Designing an antibody Fv against the ribonuclease VapC

An arginine on a strand of the bacterial ribonuclease VapC stands out in a site otherwise rich in acidic side chains. The binder is an antibody Fv, with VH and VL each numbered sequentially rather than by an antibody scheme. Every structure and binding change here is a computational prediction, not a measurement.

Target: MTLLDTSALYALASDRDPRHREAVRIAGALAAEEEPLLLHTYILCEAFSLVHRRRGMQAALAMDSGLALHEIVVVDLPLHGRAVARQRSGDSARVSLVDAVSFVVMEDWGIDVAFAFDPDFERAGFRLRGGR

Starting design: VH: QVQLVESGGGVVQPGRSLRLSCAASGFTFSDSNMHWVRQTPDRGLEWVAIIRDNGKIKFYADSVKGRFTISRDNYKNTLYLQMNSLRAEDTAVYFCARSGSSFSMRSVMVYWGQGTLVTVSS VL: DIQMTQSPSTLSASVGDRVTITCRASQSVFNELAWYQQKPGKAPKLLIYKAKRLQTGVPSRFSGSGSGTEFTLTISGLQPDDFVTYYCLQYRGHKTFGQGTKVEIK

Structure prediction before any mutation:
């Protein structure tokens, strides 16, 4: 199972993004491997809002319609609180709340790989499918 | 040829600690994700823990979380399991295993050692 | 943790028989299921991963099927060396084995 990050979703949804071709290649490899994908509801919110703002409502709806095939973790108040506590502890203080939730979910699910173009995953000790 | 040799098993009283070692050869140890798995005649196989090649990410079974610590020394090509607060149910043969993938920790165990026996008895 | 339940616990069969072993997960593991064989006094040997993919060097009489919560190992034409114990393993999350199935000669 691989965590699907906002940066990968945006790169897939925008053919003008410089990472688009690499994102499509990685998505094809994951599909060929039959690799299950997982995301959480803060990624959904962030990715939908970003695609809507940058590419319009039709692009956001198209991206959203494809996500039902993946495992989706609902961020509840206890999970939110654990992510905020991680932000307070220092090592995660520079990362976004969405990334902090991702790190907590990855630990809970035993996930060590993210599909992302975000170096904060690698800094946290996870592996990247994606850039930098 | 991949070889994994476990050591450090023995008889120990409940509540005490024990450290297992696994000496690795025949592959690039520093590129490999590594596991501990244990087995009893009654309960069969039980996965215990995994550690990433760089040692930064570790996952544990719920039965040992907070009591056991997996670690590695990539200079000595050695995997460790520190077992604290031992209980009778921790009695098992402990295997060291190498993942089939050097990339993801979510892969199967392909290469196994012969095991070392740990007995926790009063 | 995801609970894995194997059935049957023990299976009696003859050389040449076709047998099936079932493994059920307490929640979906998608295709992240493996099958292991273990001979007495030996370490486990990987047979099947990703529910249905044969590991290199495993005979084609072994096959896997299923997805989600229910999985089957099938052995078509049992050989003398196949009368041993089999385990399923889920690796979607923190890995869990089934309790095992011993295949005995009838």
């Amino acid at each position: 199972m691989t965590l699907l990050d906002t940066s990968a979703l945006y790169a897939l949804a925008s053919d003008r993004d410089p990472r688009h071709r690499e994102a499509v290649r990685i998505a094809g490899a994951l599909a060929a491997e039959e690799e299950p994908l997982l995301l959480h509801t803060y990624i959904l919110c962030e990715a939908f809002s970003l695609v809507h703002r940058r590419r319009g409502m039709q692009a956001a709806l198209a991206m959203d319609s494809g996500l039902a095939l993946h495992e989706i973790v609902v961020v509840d108040l206890p999970l939110h609180g654990r992510a905020v506590a991680r932000q307070r502890s220092g090592d995660s203080a520079r990362v976004s709340l969405v990334d902090a939730v991702s790190f907590v979910v990855m630990e809970d699910w035993g996930i060590d790989v993210a599909f992302a173009f975000d170096p904060d995953f690698e800094r946290a000790g996870f592996r990247l499918r994606g850039g930098r | 040829q991949v070889q994994l040799v476990e050591s450090g098993g023995g008889v120990v009283q409940p509540g005490r600690s024990l450290r297992l070692s696994c000496a690795a050869s025949g592959f690039t140890f520093s590129d490999s994700n590594m596991h501990w798995v244990r087995q009893t005649p009654d309960r069969g196989l039980e996965w215990v823990a995994i550690i990433r090649d760089n040692g930064k990410i570790k996952f544990y079974a719920d039965s040992v979380k907070g009591r056991f610590t997996i670690s590695r020394d990539n200079y000595k090509n050695t995997l460790y399991l520190q077992m604290n607060s031992l209980r009778a149910e921790d009695t098992a043969v402990y295997f060291c295993a190498r993942s089939g993938s050097s990339f993801s920790m979510r892969s199967v165990m392909v290469y196994w050692g012969q095991g070392t026996l740990v007995t926790v008895s009063s | 943790d995801i609970q894995m339940t194997q059935s049957p616990s023990t299976l009696s069969a003859s050389v040449g028989d076709r047998v099936t072993i079932t493994c059920r997960a307490s929640q979906s593991v998608f295709n992240e299921l493996a099958w292991y064989q273990q001979k007495p006094g030996k370490a486990p040997k990987l047979l099947i991963y990703k529910a249905k993919r044969l590991q290199t060097g495993v005979p084609s009489r072994f096959s896997g099927s299923g997805s989600g919560t229910e999985f089957t190992l099938t052995i078509s034409g049992l050989q003398p060396d196949d009368f041993v114990t089999y385990y399923c393993l889920q690796y979607r999350g923190h890995k869990t084995f089934g309790q095992g199935t011993k295949v005995e000669i009838k």

That arginine is target R127, and VH CDR-H2 and CDR-H3 meet around it, while VL lies against target M1 and the acidic stretch around E35. Each variant is compared with its parent, the best design so far.

1. Problem: What does VH F59R, in CDR-H2, do? Solution: The variant ranks about level with the parent, which stays. The phenylalanine packs against target E107, G110 and I111, whereas arginine contacts only G110 and hydrogen-bonds to its backbone. The polar bond may offset the lost packing.

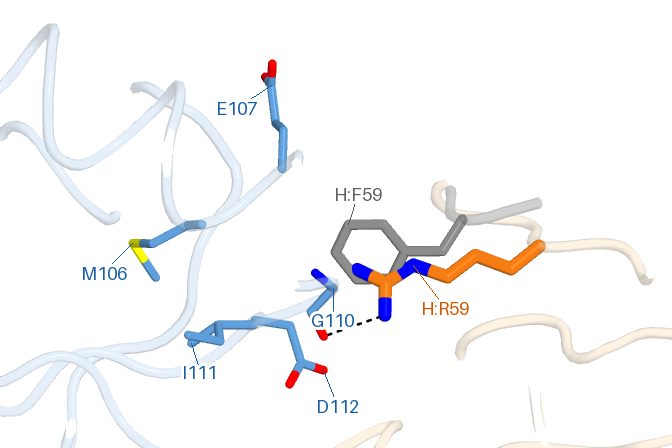
VH F59R near target E107, G110 and I111, with the old side chain gray, the new one orange and target residues blue. Only one of the repeated predictions is pictured each time, with dashes for its possible hydrogen bonds; the text follows the consensus of the predictions, so the two can differ.

2. Problem: How does VL R92K, in CDR-L3, fare? Solution: Predicted binding is essentially unchanged, and the mutation is dropped. Lysine keeps arginine's packing on target W109, touches M1 and forms a salt bridge with E71. Either long, positive side chain seems to suit this spot.

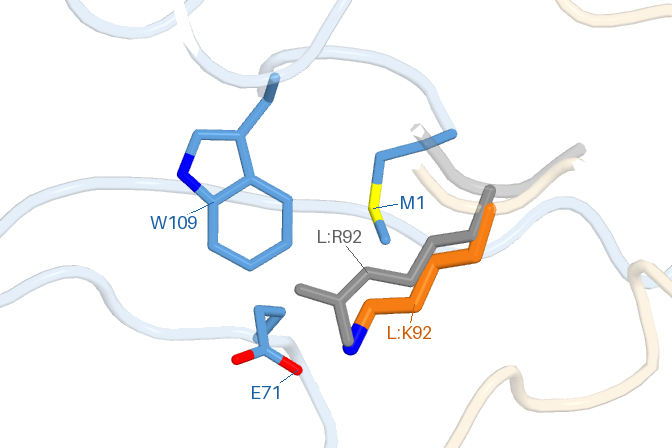
VL R92K with target M1, E71 and W109.

3. Problem: What follows from VH F103W, in CDR-H3? Solution: The variant ranks higher and becomes the parent. Like phenylalanine, tryptophan packs on target V113 and R127 and makes a backbone hydrogen bond to R127, though contact with R129 lapses. The broader ring may cover this strand surface better. Elsewhere, VH R106 trades its bonds to target W109 and G110 for a salt bridge with E35, and VL R92 pairs with target E71, so the gain may not be purely local.

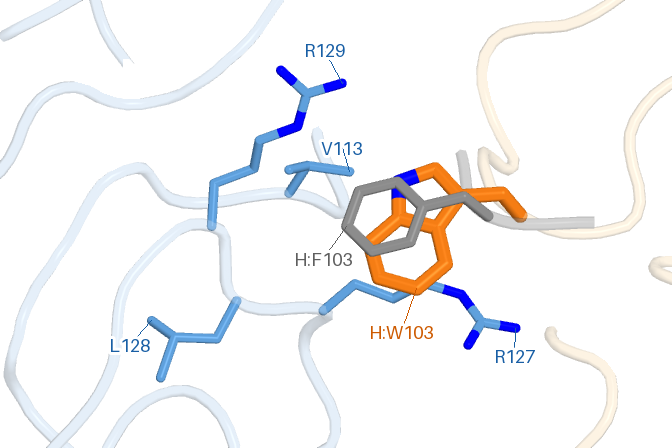
VH F103W with target V113, R127 and R129.

4. Problem: What happens with VH F59Y? Solution: It underperforms in silico and is discarded. The parent's ring lies against target E107, G110, I111 and D112, but the tyrosine variant cannot be placed reliably. The added hydroxyl may fit poorly there, although no contacts are available to confirm it.

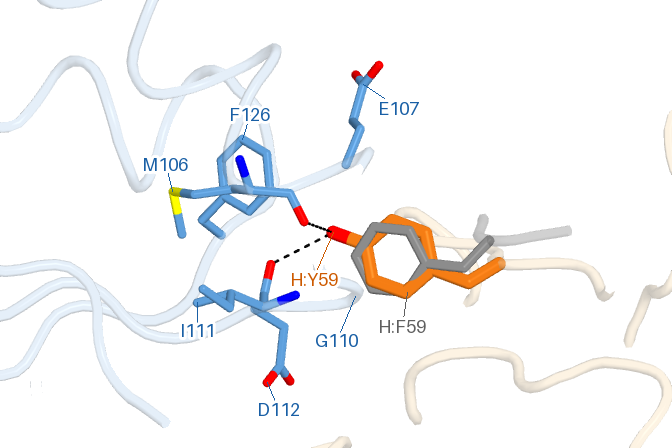
VH F59Y with target E107, G110, I111 and D112.

5. Problem: What do VL F30E and R92E do together? Solution: The pair is predicted to weaken binding greatly, so the parent stands. VL F30, in CDR-L1, packs on target M1 and P36, while VL R92 packs on M1 and W109 and pairs with E71. The variant's pose is uncertain. Losing that packing and bringing negative charge to an acidic surface are plausible causes, but neither mutation is tested alone.

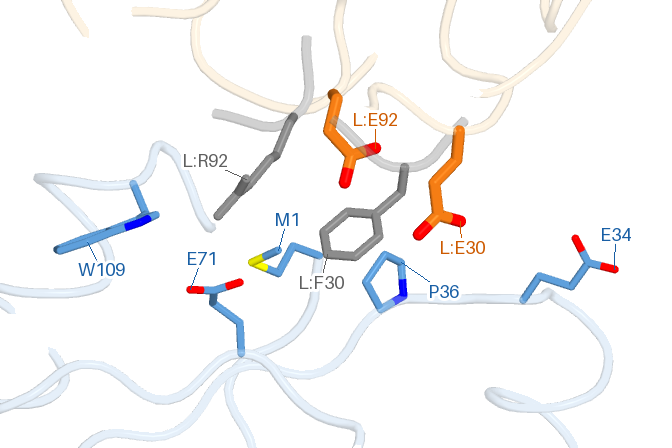
VL F30E and R92E with target M1, E34, P36, E71 and W109.

6. Problem: Where does VH D53H with VL R92W rank? Solution: It ranks far lower and is set aside. The mutations remove the charges that pair CDR-H2 with target R127 and CDR-L3 with target E71, and no dependable pose emerges. Lost salt bridges or added bulk could be responsible, at either position.

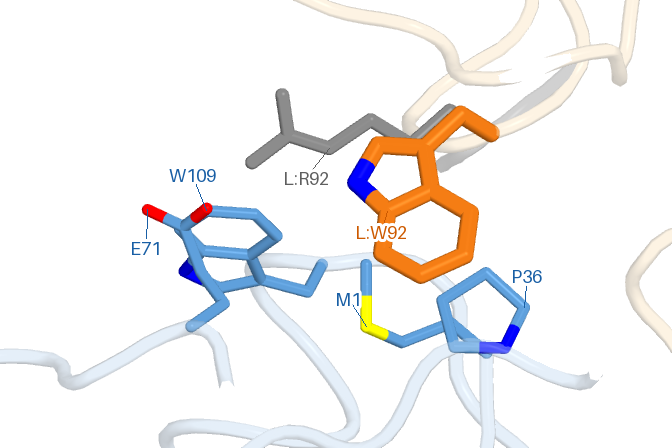
VL R92W, laid onto the parent's pose, with target M1, P36, E71 and W109.

7. Problem: What is the effect of VH N54T, in CDR-H2? Solution: The ranking hardly moves, and the parent is retained. Asparagine only grazes target G125, and threonine makes no lasting contact, so little seems to be at stake.

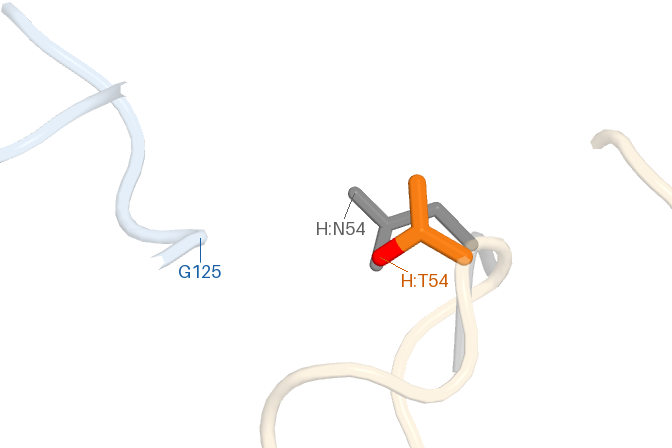
VH N54T beside target G125.

8. Problem: How does VH D53W perform? Solution: It underperforms badly in silico and is rejected. Aspartate forms a salt bridge with target R127, while the tryptophan variant has no trustworthy pose. Together with variant 6, this suggests that a small acid suits the position better than a bulky ring.

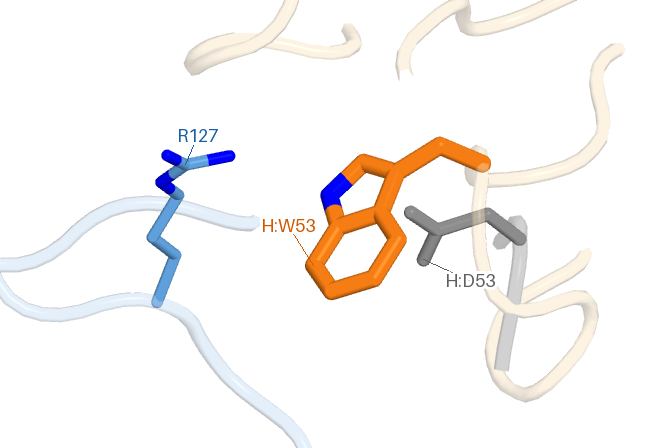
VH D53W beside target R127.

9. Problem: What comes of VL E32L, in CDR-L1, with VL R53K, in CDR-L2? Solution: Predicted binding strengthens, and both mutations are carried forward. VL E32 sits near the like charge of target E35, and leucine removes that likely repulsion without making a steady contact here. Neither arginine nor lysine at VL 53 holds the target in this comparison. Elsewhere, VH K65 gains a salt bridge with target D108, and VH S104 loses its bond to D112. Charge relief is a reasonable explanation, but the mutations' shares are unknown.

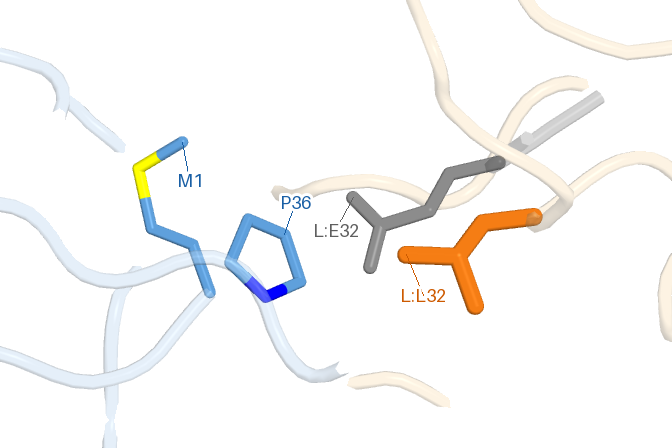
VL E32L with target M1 and P36.

10. Problem: What does VH R52V, in CDR-H2, do? Solution: The variant ranks far below the parent and is dropped. Despite their like charges, the arginine packs on target R127, and it hydrogen-bonds to the backbone of G125. With valine, the complex cannot be modelled with confidence. A short, nonpolar side chain presumably supplies neither the reach nor the bond.

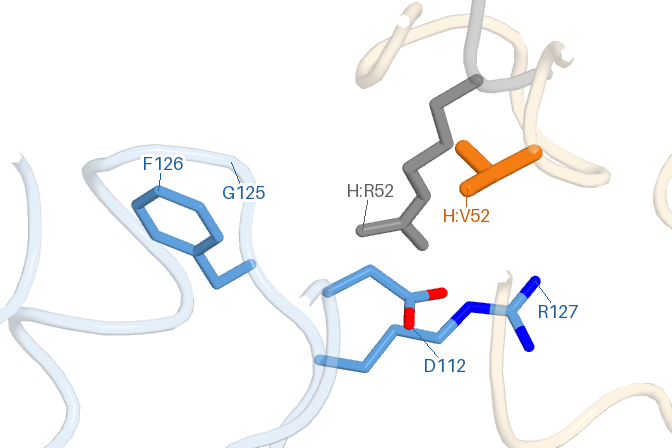
VH R52V with target G125, F126 and R127.

11. Problem: How does VH S107Q, in CDR-H3, fare with VL Q55H, in CDR-L2? Solution: The variant outperforms the parent by a wide margin in silico and replaces it. Serine has no steady contact, whereas glutamine packs on target D112 and hydrogen-bonds to it and to the G110 backbone. VL 55 stays out of steady contact before and after. VH R106 also pairs with target D112, while VH D53 loses its salt bridge to R127. The amide's reach is the likelier explanation, though the mutations are not separated.

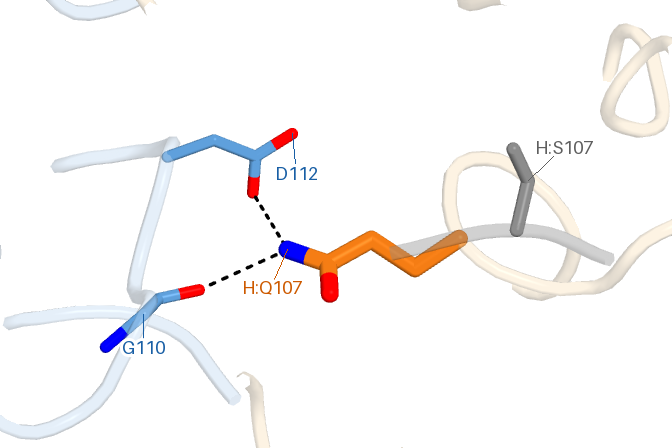
VH S107Q with target G110 and D112.

12. Problem: What happens with VH Q107N? Solution: The two rank about equally, so glutamine stays. The shorter asparagine keeps the hydrogen bond to target D112 but loses the packing and the bond to G110, while VH N33 gains a bond to D112. An amide that reaches D112 may be enough.

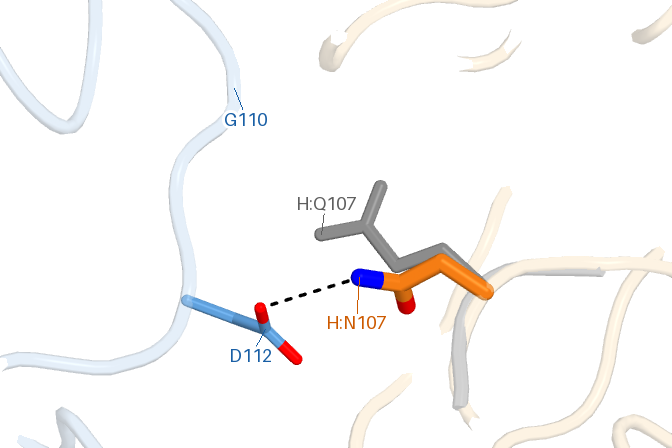
VH Q107N with target G110 and D112.

13. Problem: What follows from VH N33D, in CDR-H1? Solution: Predicted binding shows no clear change, and the parent remains. Asparagine just brushes target D112. Aspartate forms a salt bridge with target R127 but also sits near the negative D112, so attraction and repulsion may cancel.

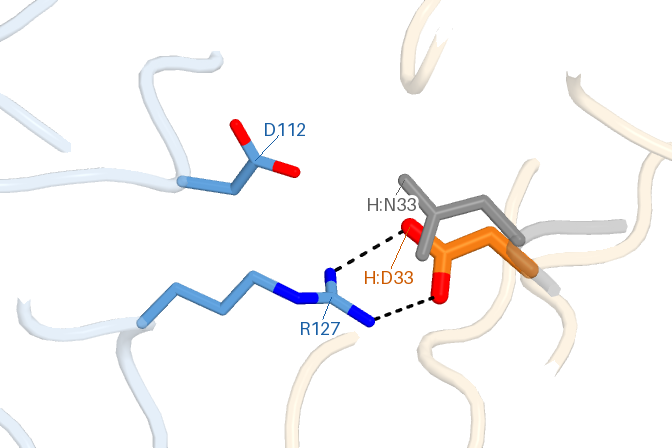
VH N33D with target D112 and R127.

14. Problem: Where does VH K56R, in CDR-H2, rank? Solution: It ties with the parent, more or less, and is not kept. Both side chains pack on target G125, and arginine adds hydrogen bonds to the backbones of E122 and R123. The contacts do not explain why these bring no gain.

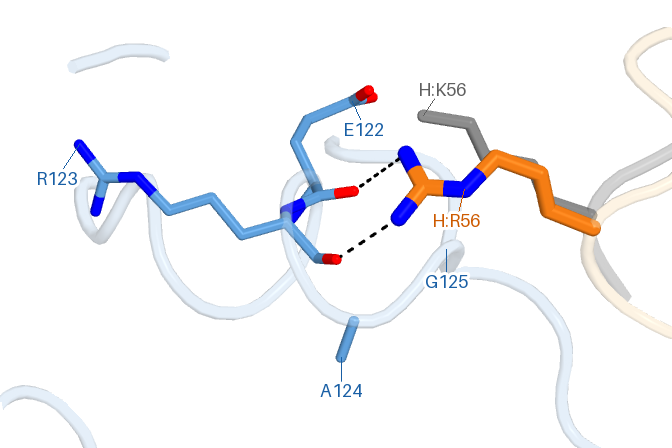
VH K56R with target E122, R123 and G125.

15. Problem: How does VH F59L perform? Solution: It performs much like the parent in silico, and phenylalanine stays. Leucine keeps the packing on target G110 but gives up E107 and I111. Since arginine is also tolerated and tyrosine is not, the position may care more about fit against G110 than about having a ring.

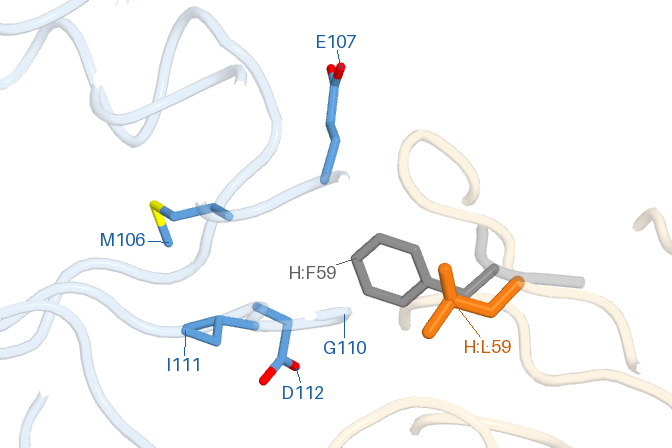
VH F59L with target E107, G110 and I111.

16. Problem: What is the effect of VL H94Y, in CDR-L3? Solution: The mutation is predicted to strengthen binding and is kept. Histidine only skims target E107 through G110. Tyrosine packs on W109 and G110 and hydrogen-bonds to the E107 backbone, probably because its longer ring and hydroxyl close the gap. VH D53 also regains its salt bridge to target R127, while VH R106 loses its links to M1, T2 and E35.

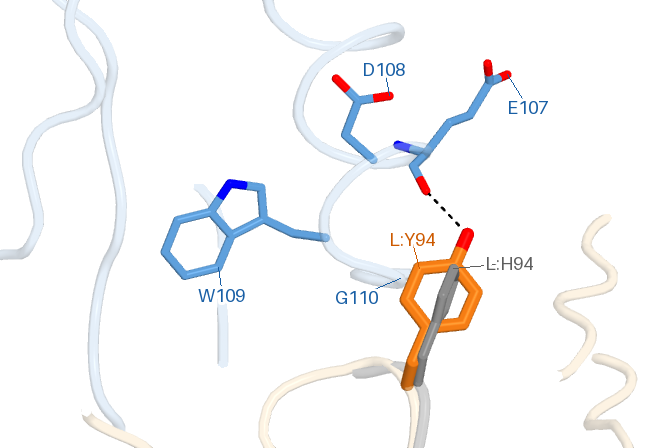
VL H94Y with target E107, D108, W109 and G110.

Variant 16 is the best overall, ranking far above the start with a confidently predicted interface. It carries VH F103W and S107Q, and VL E32L, R53K, Q55H and H94Y.

Final design: VH: QVQLVESGGGVVQPGRSLRLSCAASGFTFSDSNMHWVRQTPDRGLEWVAIIRDNGKIKFYADSVKGRFTISRDNYKNTLYLQMNSLRAEDTAVYFCARSGSSWSMRQVMVYWGQGTLVTVSS VL: DIQMTQSPSTLSASVGDRVTITCRASQSVFNLLAWYQQKPGKAPKLLIYKAKKLHTGVPSRFSGSGSGTEFTLTISGLQPDDFVTYYCLQYRGYKTFGQGTKVEIK

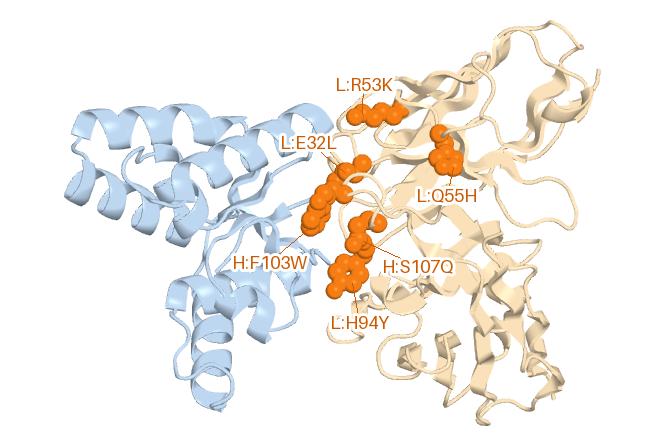
The whole final complex, with the target pale blue, the binder pale orange and side chains that differ from the start as orange spheres.

What does this target want? Around target R127, the predictions favor arginine at VH 52 to bond the neighboring backbone, aspartate at VH 53 to pair with the charge, and tryptophan at VH 103 to cover the strand. Along target E107 to D112, they favor tyrosine at VL 94 and, apparently, an amide at VH 107, while VH 59 accepts phenylalanine, leucine or arginine. Near target M1 and P36, the best model packs phenylalanine at VL 30 and leucine at VL 32, with a long, positive side chain at VL 92 against W109 and lysines at VL 50 and 52 pairing with E35 and E34. The predictions argue against valine at VH 52, bulky rings at VH 53 and tyrosine at VH 59, and, on the evidence of paired mutations only, against acids on the VL face.